# Design review: antibody Fv variants against a Francisella toxin

The target was a toxin from Francisella, possibly a single domain of it.

Target sequence: MMIFRWNLEKNLKLINERGISFDAIQEAIESNGLIKVVKQARDEYKHQIIMLVVIDDYVWEVPSIVLQENPKIIYFVTAYKSRKATKLWRNEK

Starting Fv, with heavy chain (HC) and light chain (LC) each numbered sequentially: VH: EVQLVQSGAEVKKPGESLKISCKGSGYTFTDYHIGWVRQMPGKGLEWMGDIYTGNSKTTYSEKFKVQVTISADKSISTAYLQWSSLKASDTAMYYCARSSFDLHYNVNDPLKYWGQGTLVTVSS VL: DIVMTQTPLSLSVTPGQPASISCRSSQSVSLYGLLDLLHWYLQKPGQSPQLLIYTANRRASGVPDRFSGSGSGTDFTLKISRVEAEDVGVYYCSQSLEYPRTFGQGTKVEIK

Predicted starting complex, target first:
Amino acid sequence: MMIFRWNLEKNLKLINERGISFDAIQEAIESNGLIKVVKQARDEYKHQIIMLVVIDDYVWEVPSIVLQENPKIIYFVTAYKSRKATKLWRNEK
Amino acid sequence: EVQLVQSGAEVKKPGESLKISCKGSGYTFTDYHIGWVRQMPGKGLEWMGDIYTGNSKTTYSEKFKVQVTISADKSISTAYLQWSSLKASDTAMYYCARSSFDLHYNVNDPLKYWGQGTLVTVSS
Amino acid sequence: DIVMTQTPLSLSVTPGQPASISCRSSQSVSLYGLLDLLHWYLQKPGQSPQLLIYTANRRASGVPDRFSGSGSGTDFTLKISRVEAEDVGVYYCSQSLEYPRTFGQGTKVEIK
């Protein structure tokens, strides 16, 4: 069981400025759209991760925080398109 | 198209040295890990170690760490597996394999592209 | 080291019938509970291994849709909906969550 959370004001900003919502990101993750998880290089930030999520054949990088393990709570911080990750993913699929 | 082409079969005696090769083509060689996998006759697959070819960082299975050396020459897009002194127990098929998707040089990706294998026979 | 255990070790299947292979890991192979770093390989007779399924349930490119993977955490299954003659070989599960990468013992699939 996994719970996704985010700041409502940030979600509105992403919708208006980047054309993406955290709701859409959650739906993509739940529909097998999560292709990679990258952890932060420093041990003191081990709960900080970047999820690579495919939406409409494009890869979004989703910096997130693992707030809690039981139940698992993932907090979405922001999201942005990744030209590099999209190119790599398209070449491998 | 991605290809890994390994050097040919080897027949050696115990105590001899050996360096086998794995040449990558069809991709940017320095962006991926190349791993080495051993398969003893009639046995399963064993991961020996890998190298991130961009910076030559190697990681070894403890079982193989002192027995082999993994290296790469990026000028010719080639990875190597090397023994300084072969034993009869080194008789096996050796595969090289490239990681599938190596953003941020993360080692958690599967091994997608495999070489054809190099059969090494070590006998008296 | 994470031990990967496959069952059965050998499987004889009539062409056109389904096949199922189980893989169990000694500890979770899930990265943050988000992505299962469990992969399936097929080694056909006389050939190199080939990637079939990655991250538990994603088919590698060129792999027919009769192959599917499922499971999470420690328990995983590879299914072949209708076994064909070309599916003969040894199937291996493997984890890439931590070094050393490890493989299951293999499941030999034969046609009857």

All structures, and all verdicts on whether binding rose, fell or held, came from computation rather than measurement.

## 1. LC Y32G

The first candidate removed the ring of LC Tyr32 in CDR-L1, which lay against target Val37, Lys39 and Ile49. The residue also made a backbone hydrogen bond to target Lys72.

Predicted affinity was far lower, so the starting design remained the template, the best design so far and the basis for the next candidate. The variant could not be placed reliably on the target. Glycine probably cost both packing surface and loop rigidity.

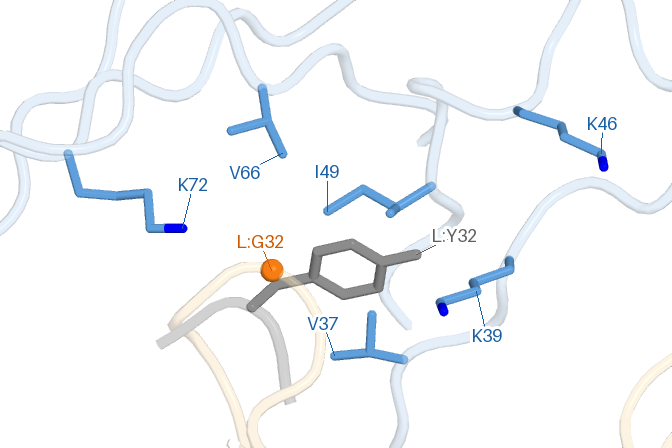
LC Y32G, with the old side chain gray, the new residue orange, and target residues including Val37, Lys39, Ile49 and Lys72 blue. Each close-up shows one of several predicted models, with close polar atoms joined by dashes; the discussion ignores those that don't recur across predictions.

## 2. LC L31I + LC Y32W

Two neighbours changed together: LC Leu31, which touched target Val37, and LC Tyr32, which rested on target Val37, Lys39 and Ile49.

The modelled interaction was about as strong as before, and the template was kept. LC Ile31 touched target Val37 and Lys39, while LC Trp32 kept the bond to target Lys72 but packed against His47, Val66 and Glu69. HC Asp31 gained a salt bridge to target Lys84, and HC Asn106 lost contact with target Lys36. The gains and losses may have cancelled.

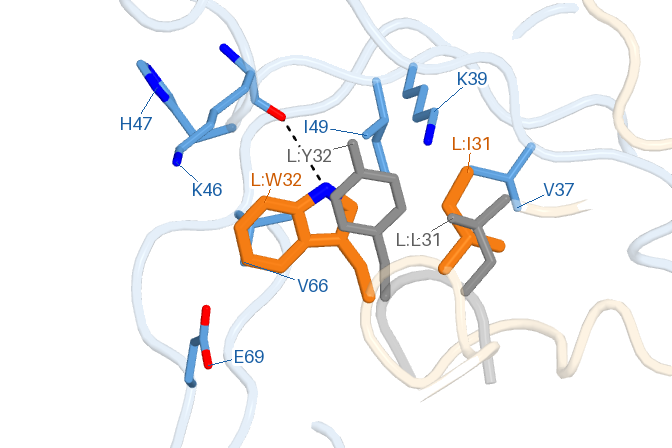
LC L31I + LC Y32W beside target Val37, Lys39, His47, Ile49, Val66 and Glu69.

## 3. HC V107D

Aspartate replaced HC Val107, a CDR-H3 residue with no lasting contact to the target.

The mutation was predicted to improve binding, and this candidate became the template. HC Asp107 made no lasting contact either, and LC Asn57 lost its hydrogen bond to target Asn32, so the contacts did not explain the gain. An acid may be better suited than valine to a loop near the target's lysines.

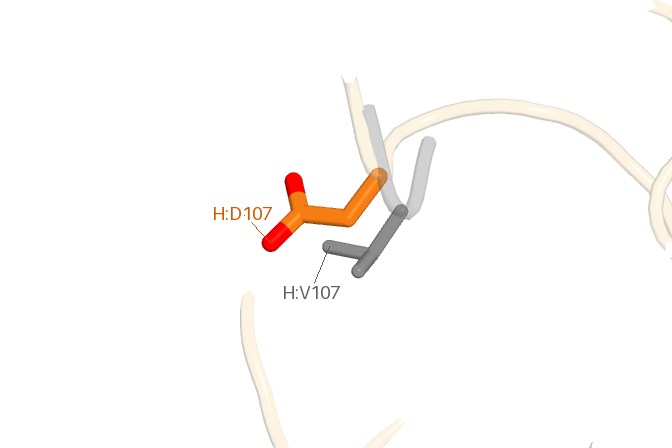
HC V107D, with no target residue near enough to be drawn.

## 4. HC S100K

HC Ser100 in CDR-H3, which only grazed target Glu92, was changed to lysine.

The modelled interaction became much weaker, and the mutation was dropped. HC Lys100 hydrogen-bonded to the backbone of target Glu92, but the Fv shifted on the target. The long, positive side chain probably could not be accommodated in the original arrangement.

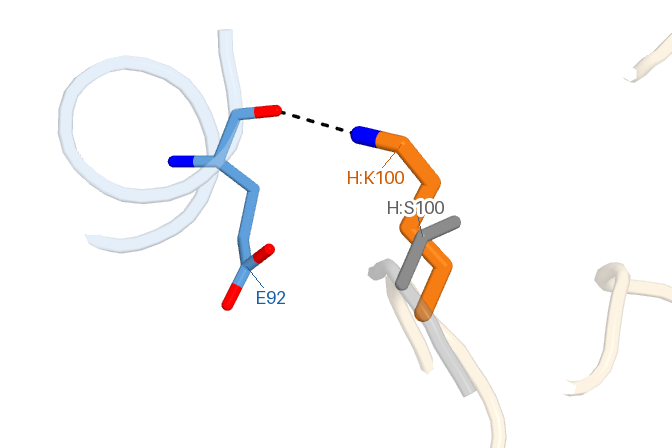
HC S100K next to target Glu92.

## 5. HC D102S + LC R58N

This candidate altered HC Asp102 in CDR-H3, which brushed target Leu88, and LC Arg58 in CDR-L2. The arginine hydrogen-bonded to the backbone of target Asn32 and Leu34 and lay against target Asn32 and Ile35.

Predicted affinity was lower, and neither mutation was kept. HC Ser102 still brushed target Leu88, but LC Asn58 held no steady contact. New contacts from HC Asp31 to target Lys84 and Leu88, and from HC Tyr32 to Leu88, did not compensate. Losing arginine's reach to the target backbone was the likelier cause, although neither mutation was tested alone.

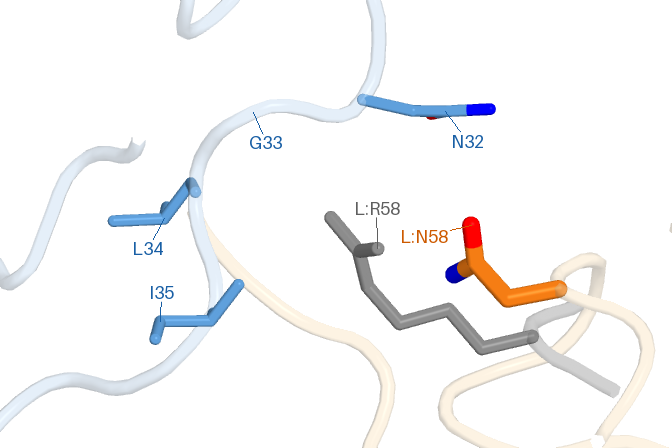
LC R58N beside target Asn32, Gly33, Leu34 and Ile35.

## 6. HC Y105G + HC K112L

Both mutations fell in CDR-H3. HC Tyr105 had no persistent target contact, and HC Lys112 hydrogen-bonded to the backbone of target Glu92.

Together they made the modelled interaction stronger, and both entered the template. HC Leu112 packed against target Glu92 in place of the hydrogen bond, HC Gly105 made no steady contact, and LC Tyr32 lost touch with target Lys39. Removing a positive charge near a lysine-rich surface may have helped, or glycine may have eased the loop's conformation. The credit could not be divided between them.

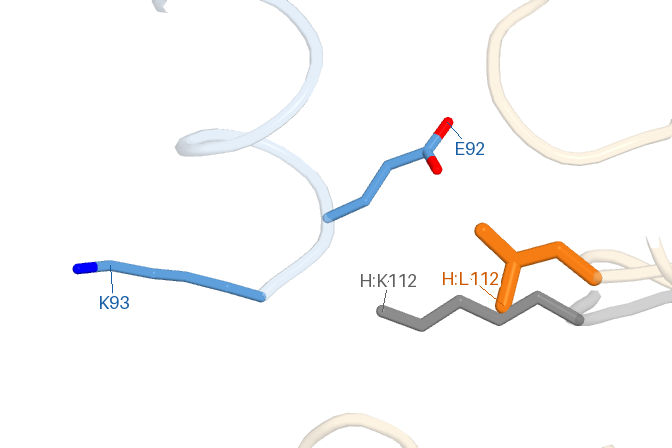
HC K112L alongside target Glu92 and Lys93.

## 7. LC N57F

Phenylalanine was placed in CDR-L2 at LC Asn57, which by then had only marginal contact with target Asn32.

Predicted affinity was essentially unchanged, and the template stayed as it was. The ring settled against target Asn32, while LC Arg58 lost its packing on target Ile35. One contact seems to have been traded for another.

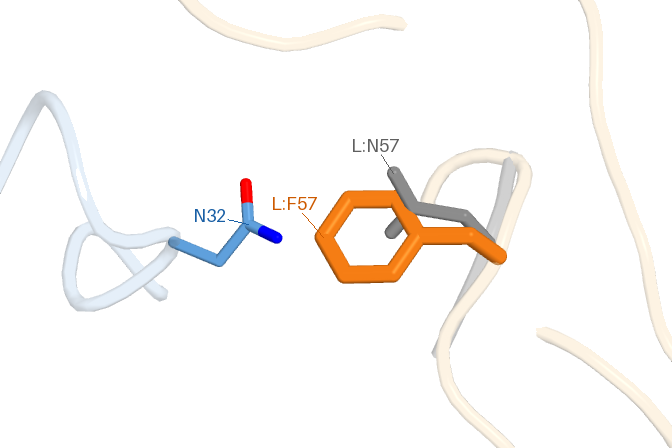
LC N57F next to target Asn32.

## 8. HC F101V

Valine replaced HC Phe101 in CDR-H3. The phenylalanine sat among target Lys36, Leu52, Leu88, Trp89 and Glu92, with backbone hydrogen bonds to Lys36 and Glu92.

This was predicted to impair binding severely and was not carried forward. HC Val101 kept both hydrogen bonds but packed only against target Leu88 and Glu92. The short side chain probably left a hydrophobic pocket underfilled, a loss that the backbone bonds could not cover.

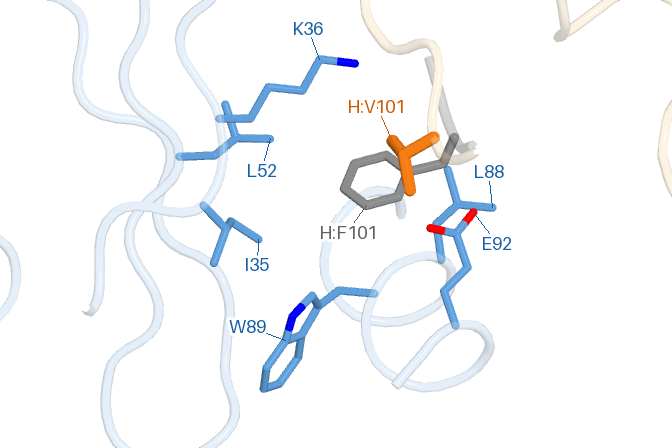
HC F101V among target Ile35, Lys36, Leu52, Leu88, Trp89 and Glu92.

## 9. HC S100R

HC Ser100, in light contact with target Lys36 and Glu92 in this template, was changed to arginine.

The modelled interaction got weaker, so serine stayed. HC Arg100 hydrogen-bonded to the backbone of target Ile35 and lay against Glu92, but it brought a positive charge close to target Lys36. LC Arg58 also lost its packing on target Ile35. Taken with the lysine result, this suggested that long cationic side chains fit poorly here despite the nearby glutamate.

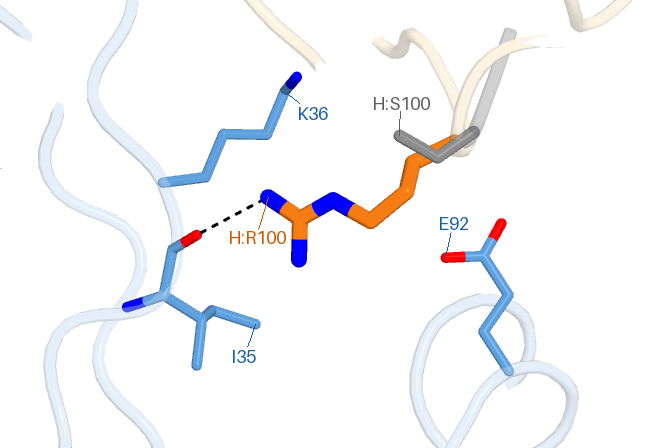
HC S100R with target Ile35, Lys36 and Glu92.

## 10. LC L34E

Glutamate took the place of LC Leu34 in CDR-L1, which nestled against target Met2, Leu34, Val37 and Met51.

Predicted affinity was much lower, and the template was retained. No dependable binding arrangement emerged, so there were no new contacts to assess. The likely cause was the cost of stripping water from a carboxylate to bury it among nonpolar residues.

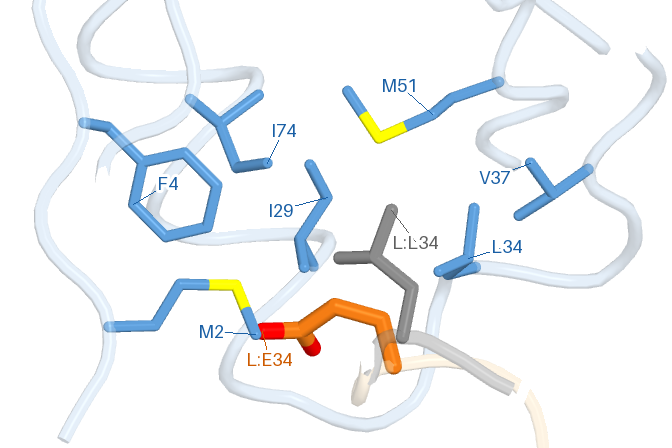
LC L34E laid onto the template's pose, near target Met2, Leu34, Val37, Met51 and Ile74.

## 11. LC L35Y

The adjacent CDR-L1 residue, LC Leu35, rested on target Lys36 and Val37 and was mutated to tyrosine.

A far weaker modelled interaction resulted, and the candidate was set aside. LC Tyr35 touched the same two residues, but LC Leu34 lost contact with target Val37 and Met51. HC Ser100 and LC Arg58 gained hydrogen bonds without making up the deficit. The larger ring probably pushed its neighbour partly off the hydrophobic patch.

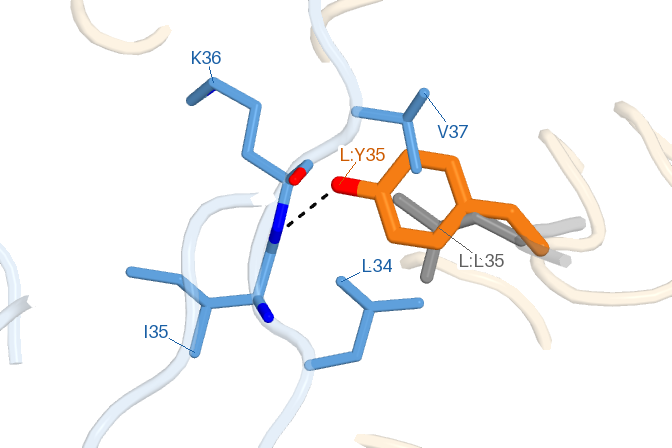
LC L35Y against target Leu34, Ile35, Lys36 and Val37.

## 12. HC H104Y + LC L35W

Tyrosine replaced HC His104 in CDR-H3, which touched target Val38, and tryptophan replaced LC Leu35, which touched target Lys36 and Val37.

The pair was predicted to impair binding greatly, leaving the template unchanged. HC Tyr104 packed against target Val38 and Ile50 and hydrogen-bonded to Glu61, while LC Trp35 spread from target Leu34 to Val37. However, LC Tyr32 and LC Leu34 both lost target Val37, and LC Leu34 also gave up target Leu34 while gaining Ile74. As with tyrosine, bulk at LC position 35 appeared to disturb the rest of CDR-L1.

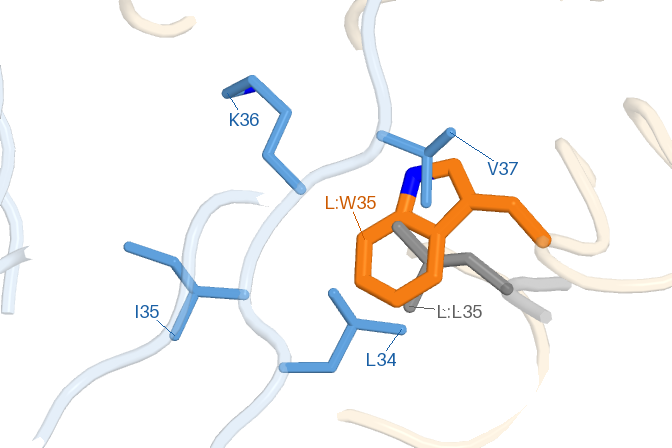
LC L35W beside target Leu34, Ile35, Lys36 and Val37.

## 13. HC H104Y

HC His104, whose contact was target Val38, was next changed to tyrosine on its own.

Predicted affinity held about level, and histidine stayed in the template. HC Tyr104 again reached target Val38, Ile50 and Glu61. Its hydrogen bond to the glutamate may have merely replaced bonds to water. This neutral result pointed to LC L35W as the main source of the previous candidate's loss.

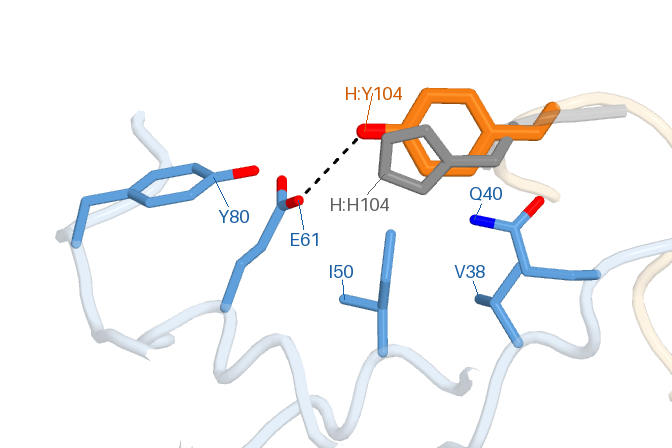
HC H104Y near target Val38, Ile50 and Glu61.

## 14. HC F101W

Tryptophan was substituted for HC Phe101, whose ring was surrounded by target Lys36, Leu52, Leu88, Trp89 and Glu92.

Predicted affinity was higher, and the candidate became the template. HC Trp101 kept all those contacts and both backbone hydrogen bonds, and added target Ile35 and Ala85. The order of valine, phenylalanine and tryptophan suggested that this pocket between the target's strands and helix rewarded being filled more completely.

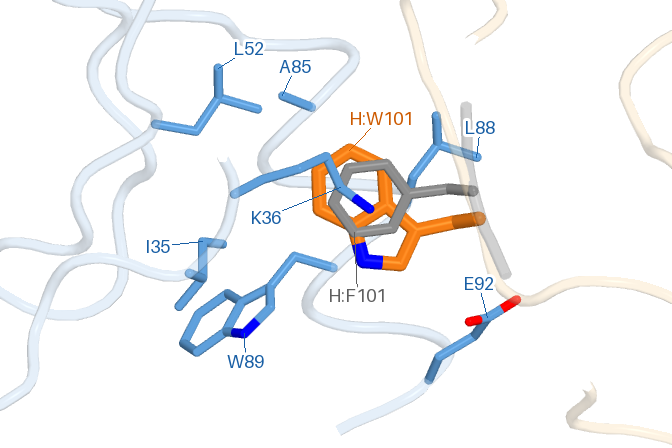
HC F101W among target Ile35, Lys36, Leu52, Ala85, Leu88, Trp89 and Glu92.

## 15. LC L34F

LC Leu34, in contact with target Met2, Leu34, Val37 and Met51, was changed to phenylalanine.

The modelled interaction got far weaker, and leucine was kept. LC Phe34 retained those partners and added target Phe4, Ile49 and Ile74, while LC Leu35 lost target Val37. The contacts alone did not explain so large a drop. The rigid ring may have fitted only by straining the loop.

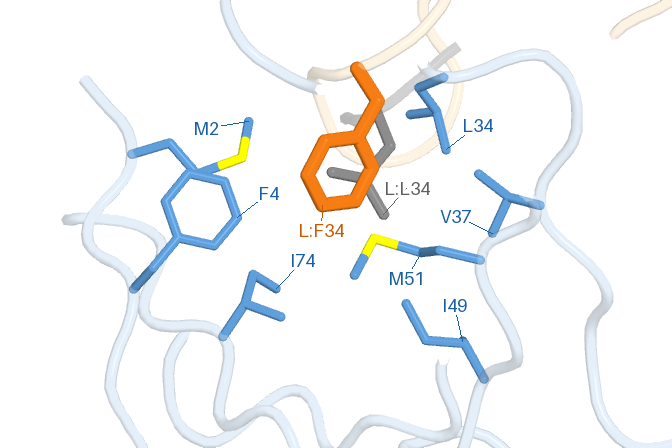
LC L34F among target Met2, Phe4, Leu34, Val37, Ile49, Met51 and Ile74.

## The final design and what the predictions favor

The best design was candidate 14, carrying HC F101W + HC Y105G + HC V107D + HC K112L with the LC unchanged. Its predicted affinity was far higher than that of the starting design, and its interface was modelled with confidence.

Final sequence: VH: EVQLVQSGAEVKKPGESLKISCKGSGYTFTDYHIGWVRQMPGKGLEWMGDIYTGNSKTTYSEKFKVQVTISADKSISTAYLQWSSLKASDTAMYYCARSSWDLHGNDNDPLLYWGQGTLVTVSS VL: DIVMTQTPLSLSVTPGQPASISCRSSQSVSLYGLLDLLHWYLQKPGQSPQLLIYTANRRASGVPDRFSGSGSGTDFTLKISRVEAEDVGVYYCSQSLEYPRTFGQGTKVEIK

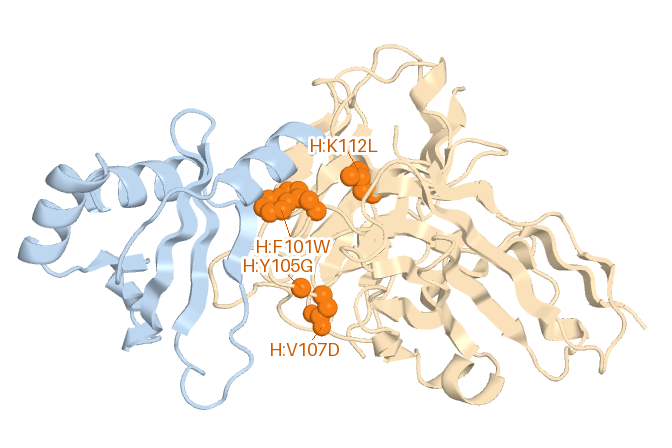
The final complex, with the target pale blue, the Fv pale orange and the side chains that differ from the start as orange spheres.

The predictions favored two hydrophobic anchors. One was a large aromatic at HC position 101, best of all tryptophan, against target Leu52, Leu88 and Trp89. The other was CDR-L1 around target Val37, with an aromatic at LC position 32 and leucines at LC positions 34 and 35.

Polar contacts surrounded these anchors. In the final model, HC Asp107 and HC Asp109 formed salt bridges with target Lys39 and Lys36 respectively, and HC Arg98 paired with target Glu92, although only position 107 of these was varied. LC Arg58, which reached the target backbone, appeared worth keeping. HC Gly105 and HC Leu112 were favored as a pair, while HC position 104 and LC position 57 accepted larger aromatics without benefit.

The predictions argued against long positive side chains at HC position 100, small ones at HC position 101 or LC position 32, an acid at LC position 34, and aromatic rings at LC positions 34 and 35. Added bulk was favored where it extended a pocket's contacts and left the neighbouring hydrophobic packing intact.